# Side-chain swaps in a minibinder against an alpha/beta hydrolase

The target was an alpha/beta hydrolase family protein from *Sandarakinorhabdus limnophila*, possibly a single domain of it.

Target sequence: MKTAFTCLALLLAAPAAATMCDAVWRDGPRGRNVPVRINLPDGKRKVPAVIWSPGLGGTRGNAARWVAAWTAAGVAVIRLEHPGSDAAVYRGPATPQERDAKVRAGIAPDQVLARIADVGFVADELARRPSEGACDLTRIESDHLALAGHSMGAWVVQAMAGQRPDGEHAPLID

Starting minibinder, 63 residues: MSEDEKIELVKLIAKPFADDPDFELLEPLPLGGYEALVYKVGDEYVIVIRTPSGIFIIAIYSL

Backbone model:
């Protein structure tokens, strides 16, 4: 009795892994499918969240180091993929000239605008959806969001914070 | 959000960078009224920006 119960009690005290949920959310007005990966901290309390935009060619599996650290600290993370600037940019054989053309198209102003819209769309969906699979989205404090990104994703989140598009971006509001 | 709540949110968001053994705080950036902090974490620069609307931005660049 005492030995088995003691071992079980110790296992229940161990840190639990974050909950992970994959989805593809459709933005009907844009006719666009936005793949997302949601990592929630363990427990049931309300949590702040980070929305992550990856670099050019990135997937919703990128930034695993940061995601693990954020979820361990009690922060939810939502990683995006951005059609038009995702892994398809690097898919298949290409000459140096063809590869340059794919990269230039993948970072074009219309792709930056599409990513900005994706981040905004995901923020809205986080506030509207009660759940996604096992992920209870009502736990996300929609007024405690941070926007994060690497490389091209860093451009996107910086543009959203401090730069307004003129014809393709909102004007800078400061 | 109260100033205390903003401080706690920043601590949570910055914790992965501040607790990294390769962490190095660099000089603050003057961004025309924004507060921006620049960290170096291994081979990456991390810029944390608090906007006037209260949204936090985390921009990460590799060298």
């Amino acid at each position: 009795m005492k030995t088995a119960f003691t071992c079980l009690a110790l296992l229940l005290a161990a840190p639990a892994a974050a909950t992970m949920c994959d989805a593809v959310w459709r933005d009907g007005p844009r006719g666009r499918n936005v793949p997302v990966r949601i990592n929630l901290p363990d427990g049931k309390r309300k949590v702040p969240a980070v929305i992550w935009s990856p670099g050019l060619g990135g997937t919703r599996g990128n930034a695993a180091r940061w995601v693990a650290a954020w979820t361990a600290a009690g922060v939810a993370v939502i990683r995006l993929e951005h059609p038009g600037s995702d892994a398809a940019v690097y898919r298949g054989p290409a000459t140096p000239q063809e590869r340059d053309a794919k990269v230039r198209a993948g970072i074009a102003p219309d792709q930056v605008l599409a990513r900005i819209a994706d981040v905004g769309f995901v923020a809205d969906e986080l506030a509207r959806r009660p759940s996604e699979g096992a992920c209870d989205l009502t736990r996300i404090e929609s007024d405690h969001l941070a926007l994060a990104g690497h490389s091209m994703g860093a451009w996107v989140v910086q543009a959203m914070a401090g730069q307004r598009p003129d014809g393709e971006h909102a004007p800078l509001i400061d | 959000m109260s100033e205390d709540e903003k401080i706690e949110l920043v601590k949570l968001i910055a914790k992965p960078f501040a607790d990294d053994p390769d962490f190095e705080l660099l000089e603050p950036l003057p961004l025309g009224g924004y507060e921006a902090l620049v960290y170096k974490v291994g081979d990456e620069y991390v810029i944390v920006i608090r906007t006037p609307s209260g949204i936090f931005i985390i921009a990460i660049y590799s060298l």

The site centred on a target strand running from L145 to H150. Binder strand 5 paired with it through backbone hydrogen bonds and laid side chains against the target helix bearing A154, Q158 and A161. Binder helix 1 covered target P48, H144, W66 and W70.

All structures and binding effects here were computed, and experiments would be needed to confirm them. Each trial made one swap in the parent sequence, meaning the best design so far, and was compared with it.

## Trial 1: Y61F

Y61F, in binder strand 5, lowered predicted affinity. The tyrosine had rested against target S151 and A154 and hydrogen-bonded to Q158. Phenylalanine keeps the ring but lacks the hydroxyl, so losing that bond was a plausible cause, although the variant could not be placed reliably on the target.

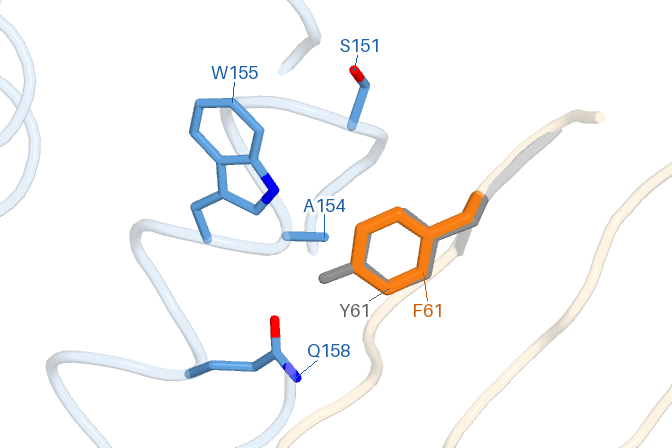
Y61F beside target S151, A154, W155 and Q158, with the old side chain gray, the new one orange and target residues blue. Dashes in these pictures mark polar contacts in a single prediction; a bond that most other predictions lack is treated as absent in the text.

## Trial 2: I57L

I57L, on the same strand, was predicted to weaken binding. Isoleucine had fitted among target L147, V157, Q158 and A161, whereas the leucine variant had no dependable bound structure. Branching at the beta carbon makes isoleucine well suited to strands, and that shape may have mattered here.

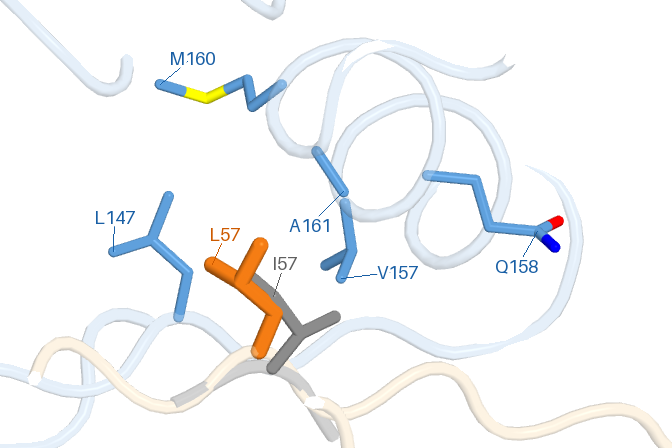
I57L with target L147, V157, Q158 and A161.

## Trial 3: Y34W

Predicted affinity fell with Y34W, in binder strand 3. Tyrosine had hydrogen-bonded to the backbone of target A161, while tryptophan merely lay against that residue. The larger ring apparently did not make up for the polar contact.

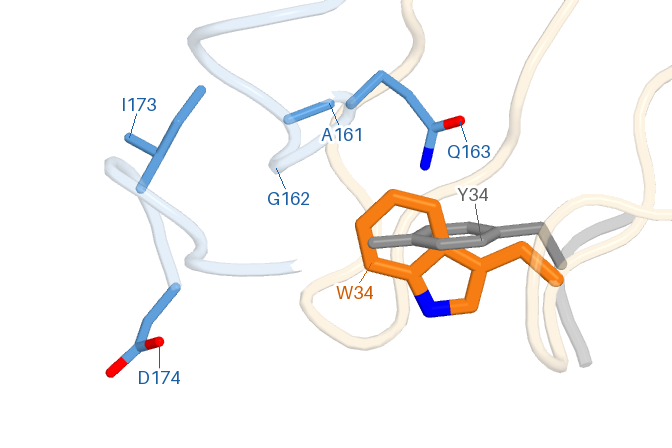
Y34W near target A161, G162 and Q163.

## Trial 4: Y61Q

With Y61Q, predicted affinity was lower, and the binder's placement was uncertain. Glutamine could in principle hydrogen-bond to target Q158, but it has no ring to cover S151 and A154. Together with Y61F, this suggested that the position needed both the ring and the hydroxyl.

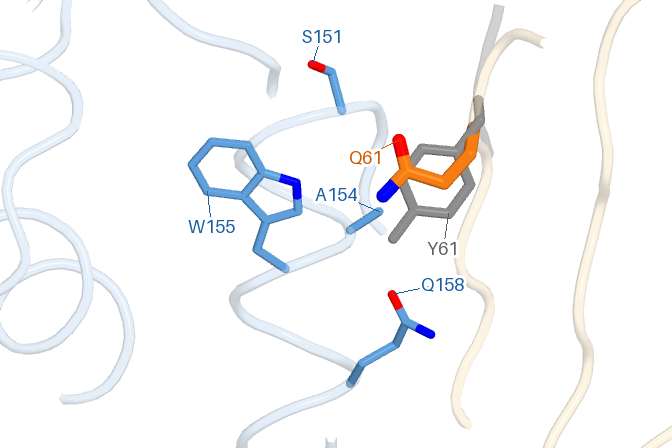
Y61Q with target S151, A154, W155 and Q158.

## Trial 5: I13K

I13K, in binder helix 1, left predicted affinity about the same. Isoleucine had contacted target A146 and made a backbone hydrogen bond to W70. Lysine only grazed W70 and H144. Binder M1 and L9 also lost contact with target H144, and L9 with P48. The contacts did not explain why these losses cost so little. The swap was not kept.

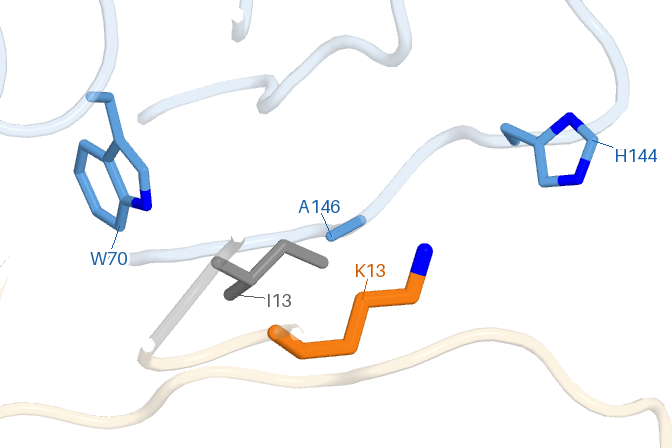
I13K beside target W70, H144 and A146.

## Trial 6: L9F

Predicted affinity rose with L9F, also in helix 1. Leucine had touched target P48 and H144. Phenylalanine retained both and reached L145 and A146, so its broad ring probably covered the start of the target strand more fully. L9F entered the parent sequence.

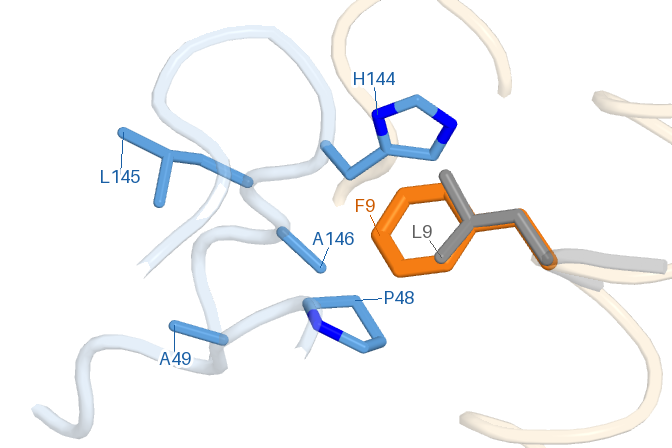
L9F with target P48, H144, L145 and A146.

## Trial 7: S62D

S62D, at the end of binder strand 5, was predicted to weaken binding. Both serine and aspartate hydrogen-bonded to target H150, and binder I49 even gained contact with target Q158, so the contacts gave no clear reason. One possibility was the cost of partly removing water from a charged group.

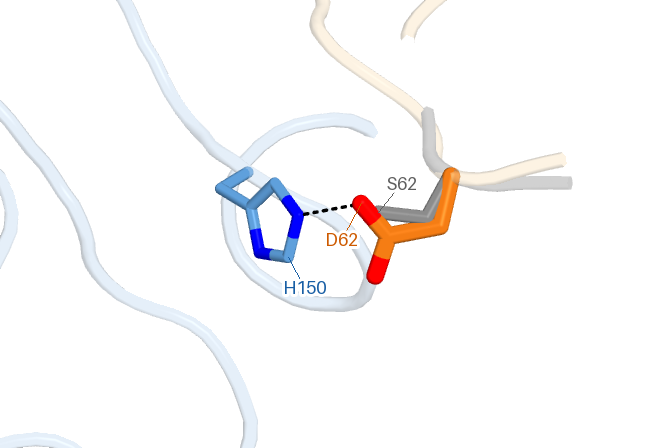
S62D next to target H150.

## Trial 8: A59E

Predicted affinity fell sharply with A59E, in the middle of strand 5. Alanine's methyl group had nestled against target A154 and Q158, but no trustworthy arrangement emerged for the glutamate variant. A long, charged side chain probably could not be accommodated so close to the target helix.

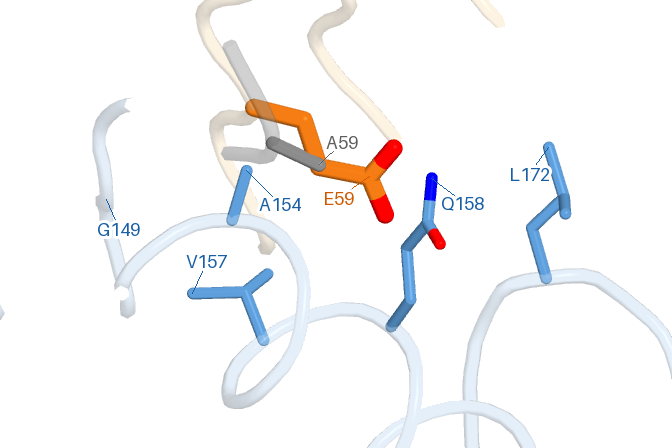
A59E among target G149, A154, V157 and Q158.

## Trial 9: F56L

F56L, earlier in strand 5, was predicted to strengthen binding. Phenylalanine had paired its backbone with target L147. Leucine kept that pairing, extended it to L145 and packed against A146. Elsewhere, binder L12 and I13 gained contact with target V75, and binder I55 with target I173, while binder K15 and T51 parted from target A73 and A161, respectively. The smaller side chain may have let the strands close together over a longer stretch. F56L joined L9F in the parent sequence.

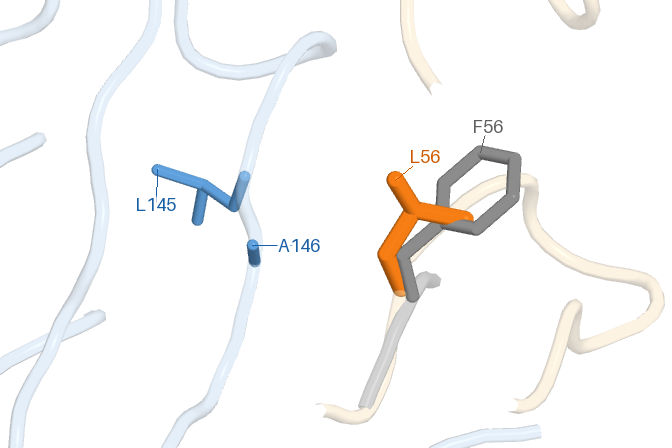
F56L beside target L145 and A146.

## Trial 10: I60L

With I60L, also in strand 5, predicted affinity was higher. In the parent sequence, isoleucine had touched target W52 and H150 and formed backbone hydrogen bonds with G149 and S151. Leucine preserved all of this and also reached W66. Binder I49 gained contact with target Q163, and binder I57 with target Q158.

Leucine branches farther from the backbone, which may have suited this aromatic pocket. The same substitution had been unfavorable at binder position 57, showing how much the surroundings mattered. I60L was carried forward.

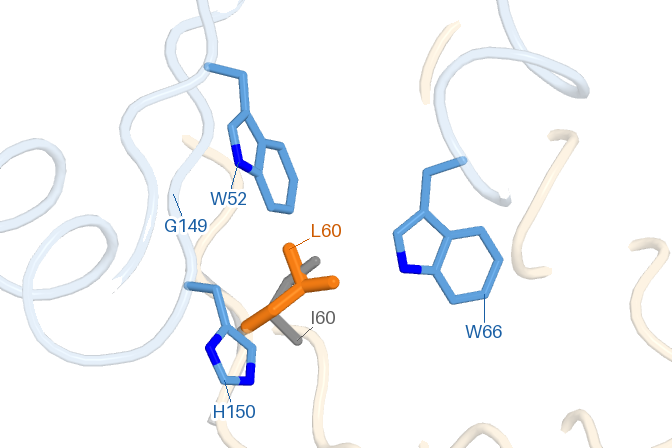
I60L with target W52, W66, G149 and H150.

## Trial 11: E44L

Predicted affinity was essentially unchanged by E44L, in binder strand 4. Glutamate had only brushed target H150 in the parent sequence. Leucine settled against target W66, and binder I13 gained packing with target W70. The added nonpolar contact brought no evident benefit, and E44 was retained.

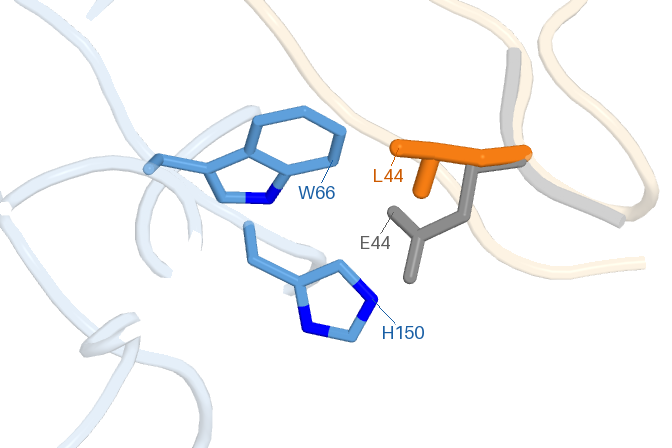
E44L near target W66 and H150.

## Trial 12: Y61R

Y61R was predicted to weaken binding greatly. Tyrosine had lain against target S151, A154 and Q158 while hydrogen-bonding to Q158, and the arginine variant could not be positioned with confidence. Arginine offers hydrogen-bond donors, but on a flexible, charged chain. Like the earlier swaps here, it pointed to a need for tyrosine's hydroxyl-bearing ring.

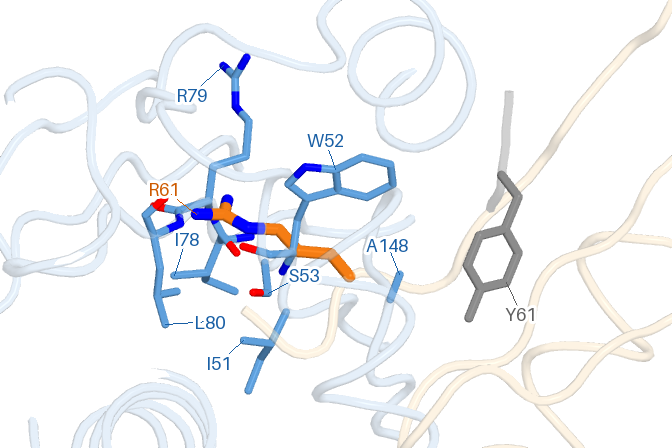
Y61R, with the variant overlaid on the earlier design's pose, and target residues including W52, S53, R79 and A148.

## Trial 13: L31K

Predicted affinity was much lower with L31K, in binder strand 2. Leucine had leaned on Q163 in a target loop, whereas lysine left it and made only glancing contact with target H169. Trading nonpolar packing for a charge probably contributed, though this small contact change did not fully explain so large an effect.

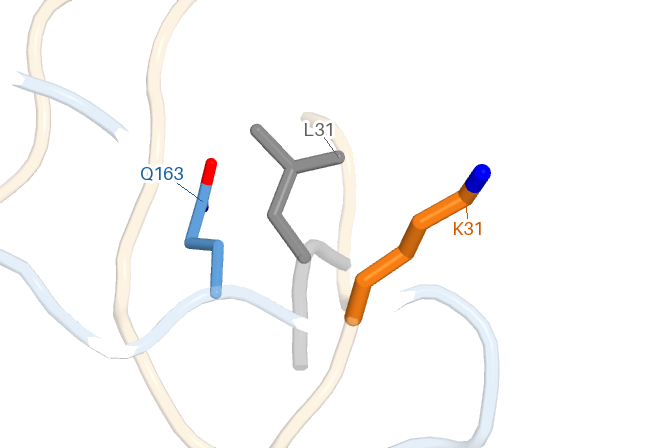
L31K beside target Q163.

## Trial 14: F9S

F9S, in helix 1, caused a steep fall in predicted affinity. Phenylalanine had spanned target P48, H144 and L145. Serine contacted only H144, albeit with a new hydrogen bond. Binder L56 lost its backbone bond to target L145, and binder L12 and I49 lost contact with target V75 and Q163, respectively, although binder T51 regained target A161. Phenylalanine had now outperformed both leucine and serine, suggesting that nonpolar bulk here supported the surrounding interface.

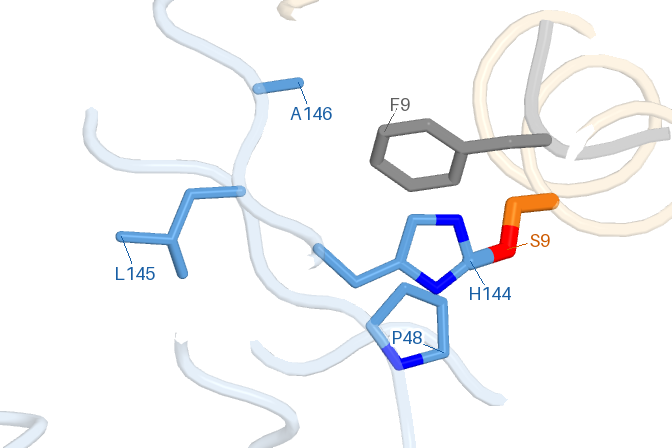
F9S with target P48, H144, L145 and A146.

## Trial 15: S62F

With S62F, at the end of strand 5, predicted affinity was far lower. Serine's hydrogen bond to target H150 gave way to a marginal contact, and the binder shifted. Binder F23 reached target W66, but binder L12, Y34 and I49 separated from target P48, H169 and Q163, respectively. Considered alongside S62D, this suggested a preference for a small, neutral, polar side chain.

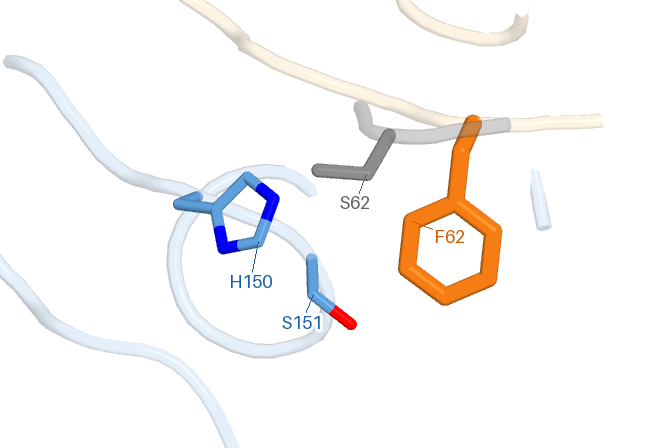
S62F near target H150 and S151.

## Trial 16: L12F

L12F, in helix 1, was predicted to weaken binding substantially. Phenylalanine kept leucine's contacts with target P48, A73 and V75 and added G74. However, binder I13 exchanged target A146 for P48, binder P16 lost target W66, and binder I55 lost target I173. The ring may have acted as a wedge, gaining local contact while disturbing the fit elsewhere.

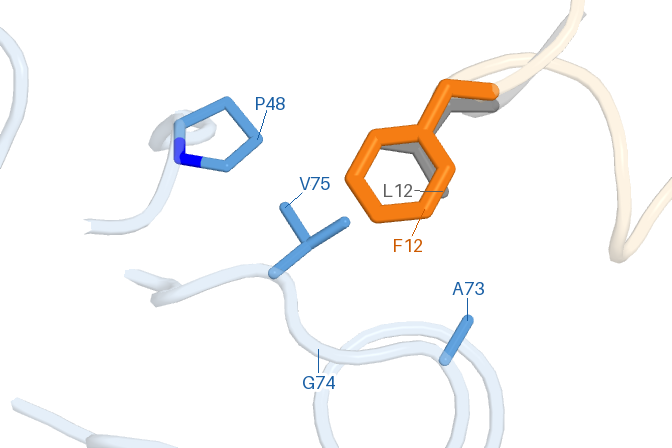
L12F with target P48, A73, G74 and V75.

## The final design: L9F+F56L+I60L

The best design carried L9F+F56L+I60L. Its predicted affinity was far higher than that of the starting design, and its interface was modelled with confidence.

Final sequence: MSEDEKIEFVKLIAKPFADDPDFELLEPLPLGGYEALVYKVGDEYVIVIRTPSGILIIALYSL

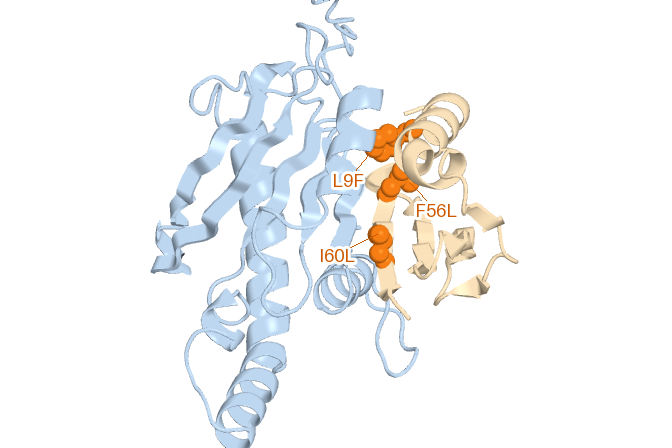
The whole final complex, with the target pale blue, the binder pale orange and the side chains of L9F+F56L+I60L as orange spheres.

## What this target wants from a binder

The predictions favored a binder strand whose positions 56, 58 and 60 paired with the target backbone from L145 to S151. Along it, the preferred side chains were leucine at 56, isoleucine at 57, a small alanine at 59, and leucine at 60 against target W52 and W66. Tyrosine at 61 and serine at 62 supplied hydrogen bonds to target Q158 and H150.

Around that strand, the predictions favored a large aromatic residue at binder position 9, over target P48, H144 and L145. They also favored leucines at binder positions 12 and 31, and a tyrosine at 34 bonding to the backbone of target A161. Binder positions 13 and 44 each tolerated the one swap tried.

The changes to avoid, by these predictions, were the charged replacements at binder positions 31, 59, 61 and 62, bulkier rings at 12, 34 and 62, and a small polar residue at 9. Added contact did not by itself raise predicted affinity: the favored swaps reshaped nonpolar side chains while preserving or extending the strand pairing.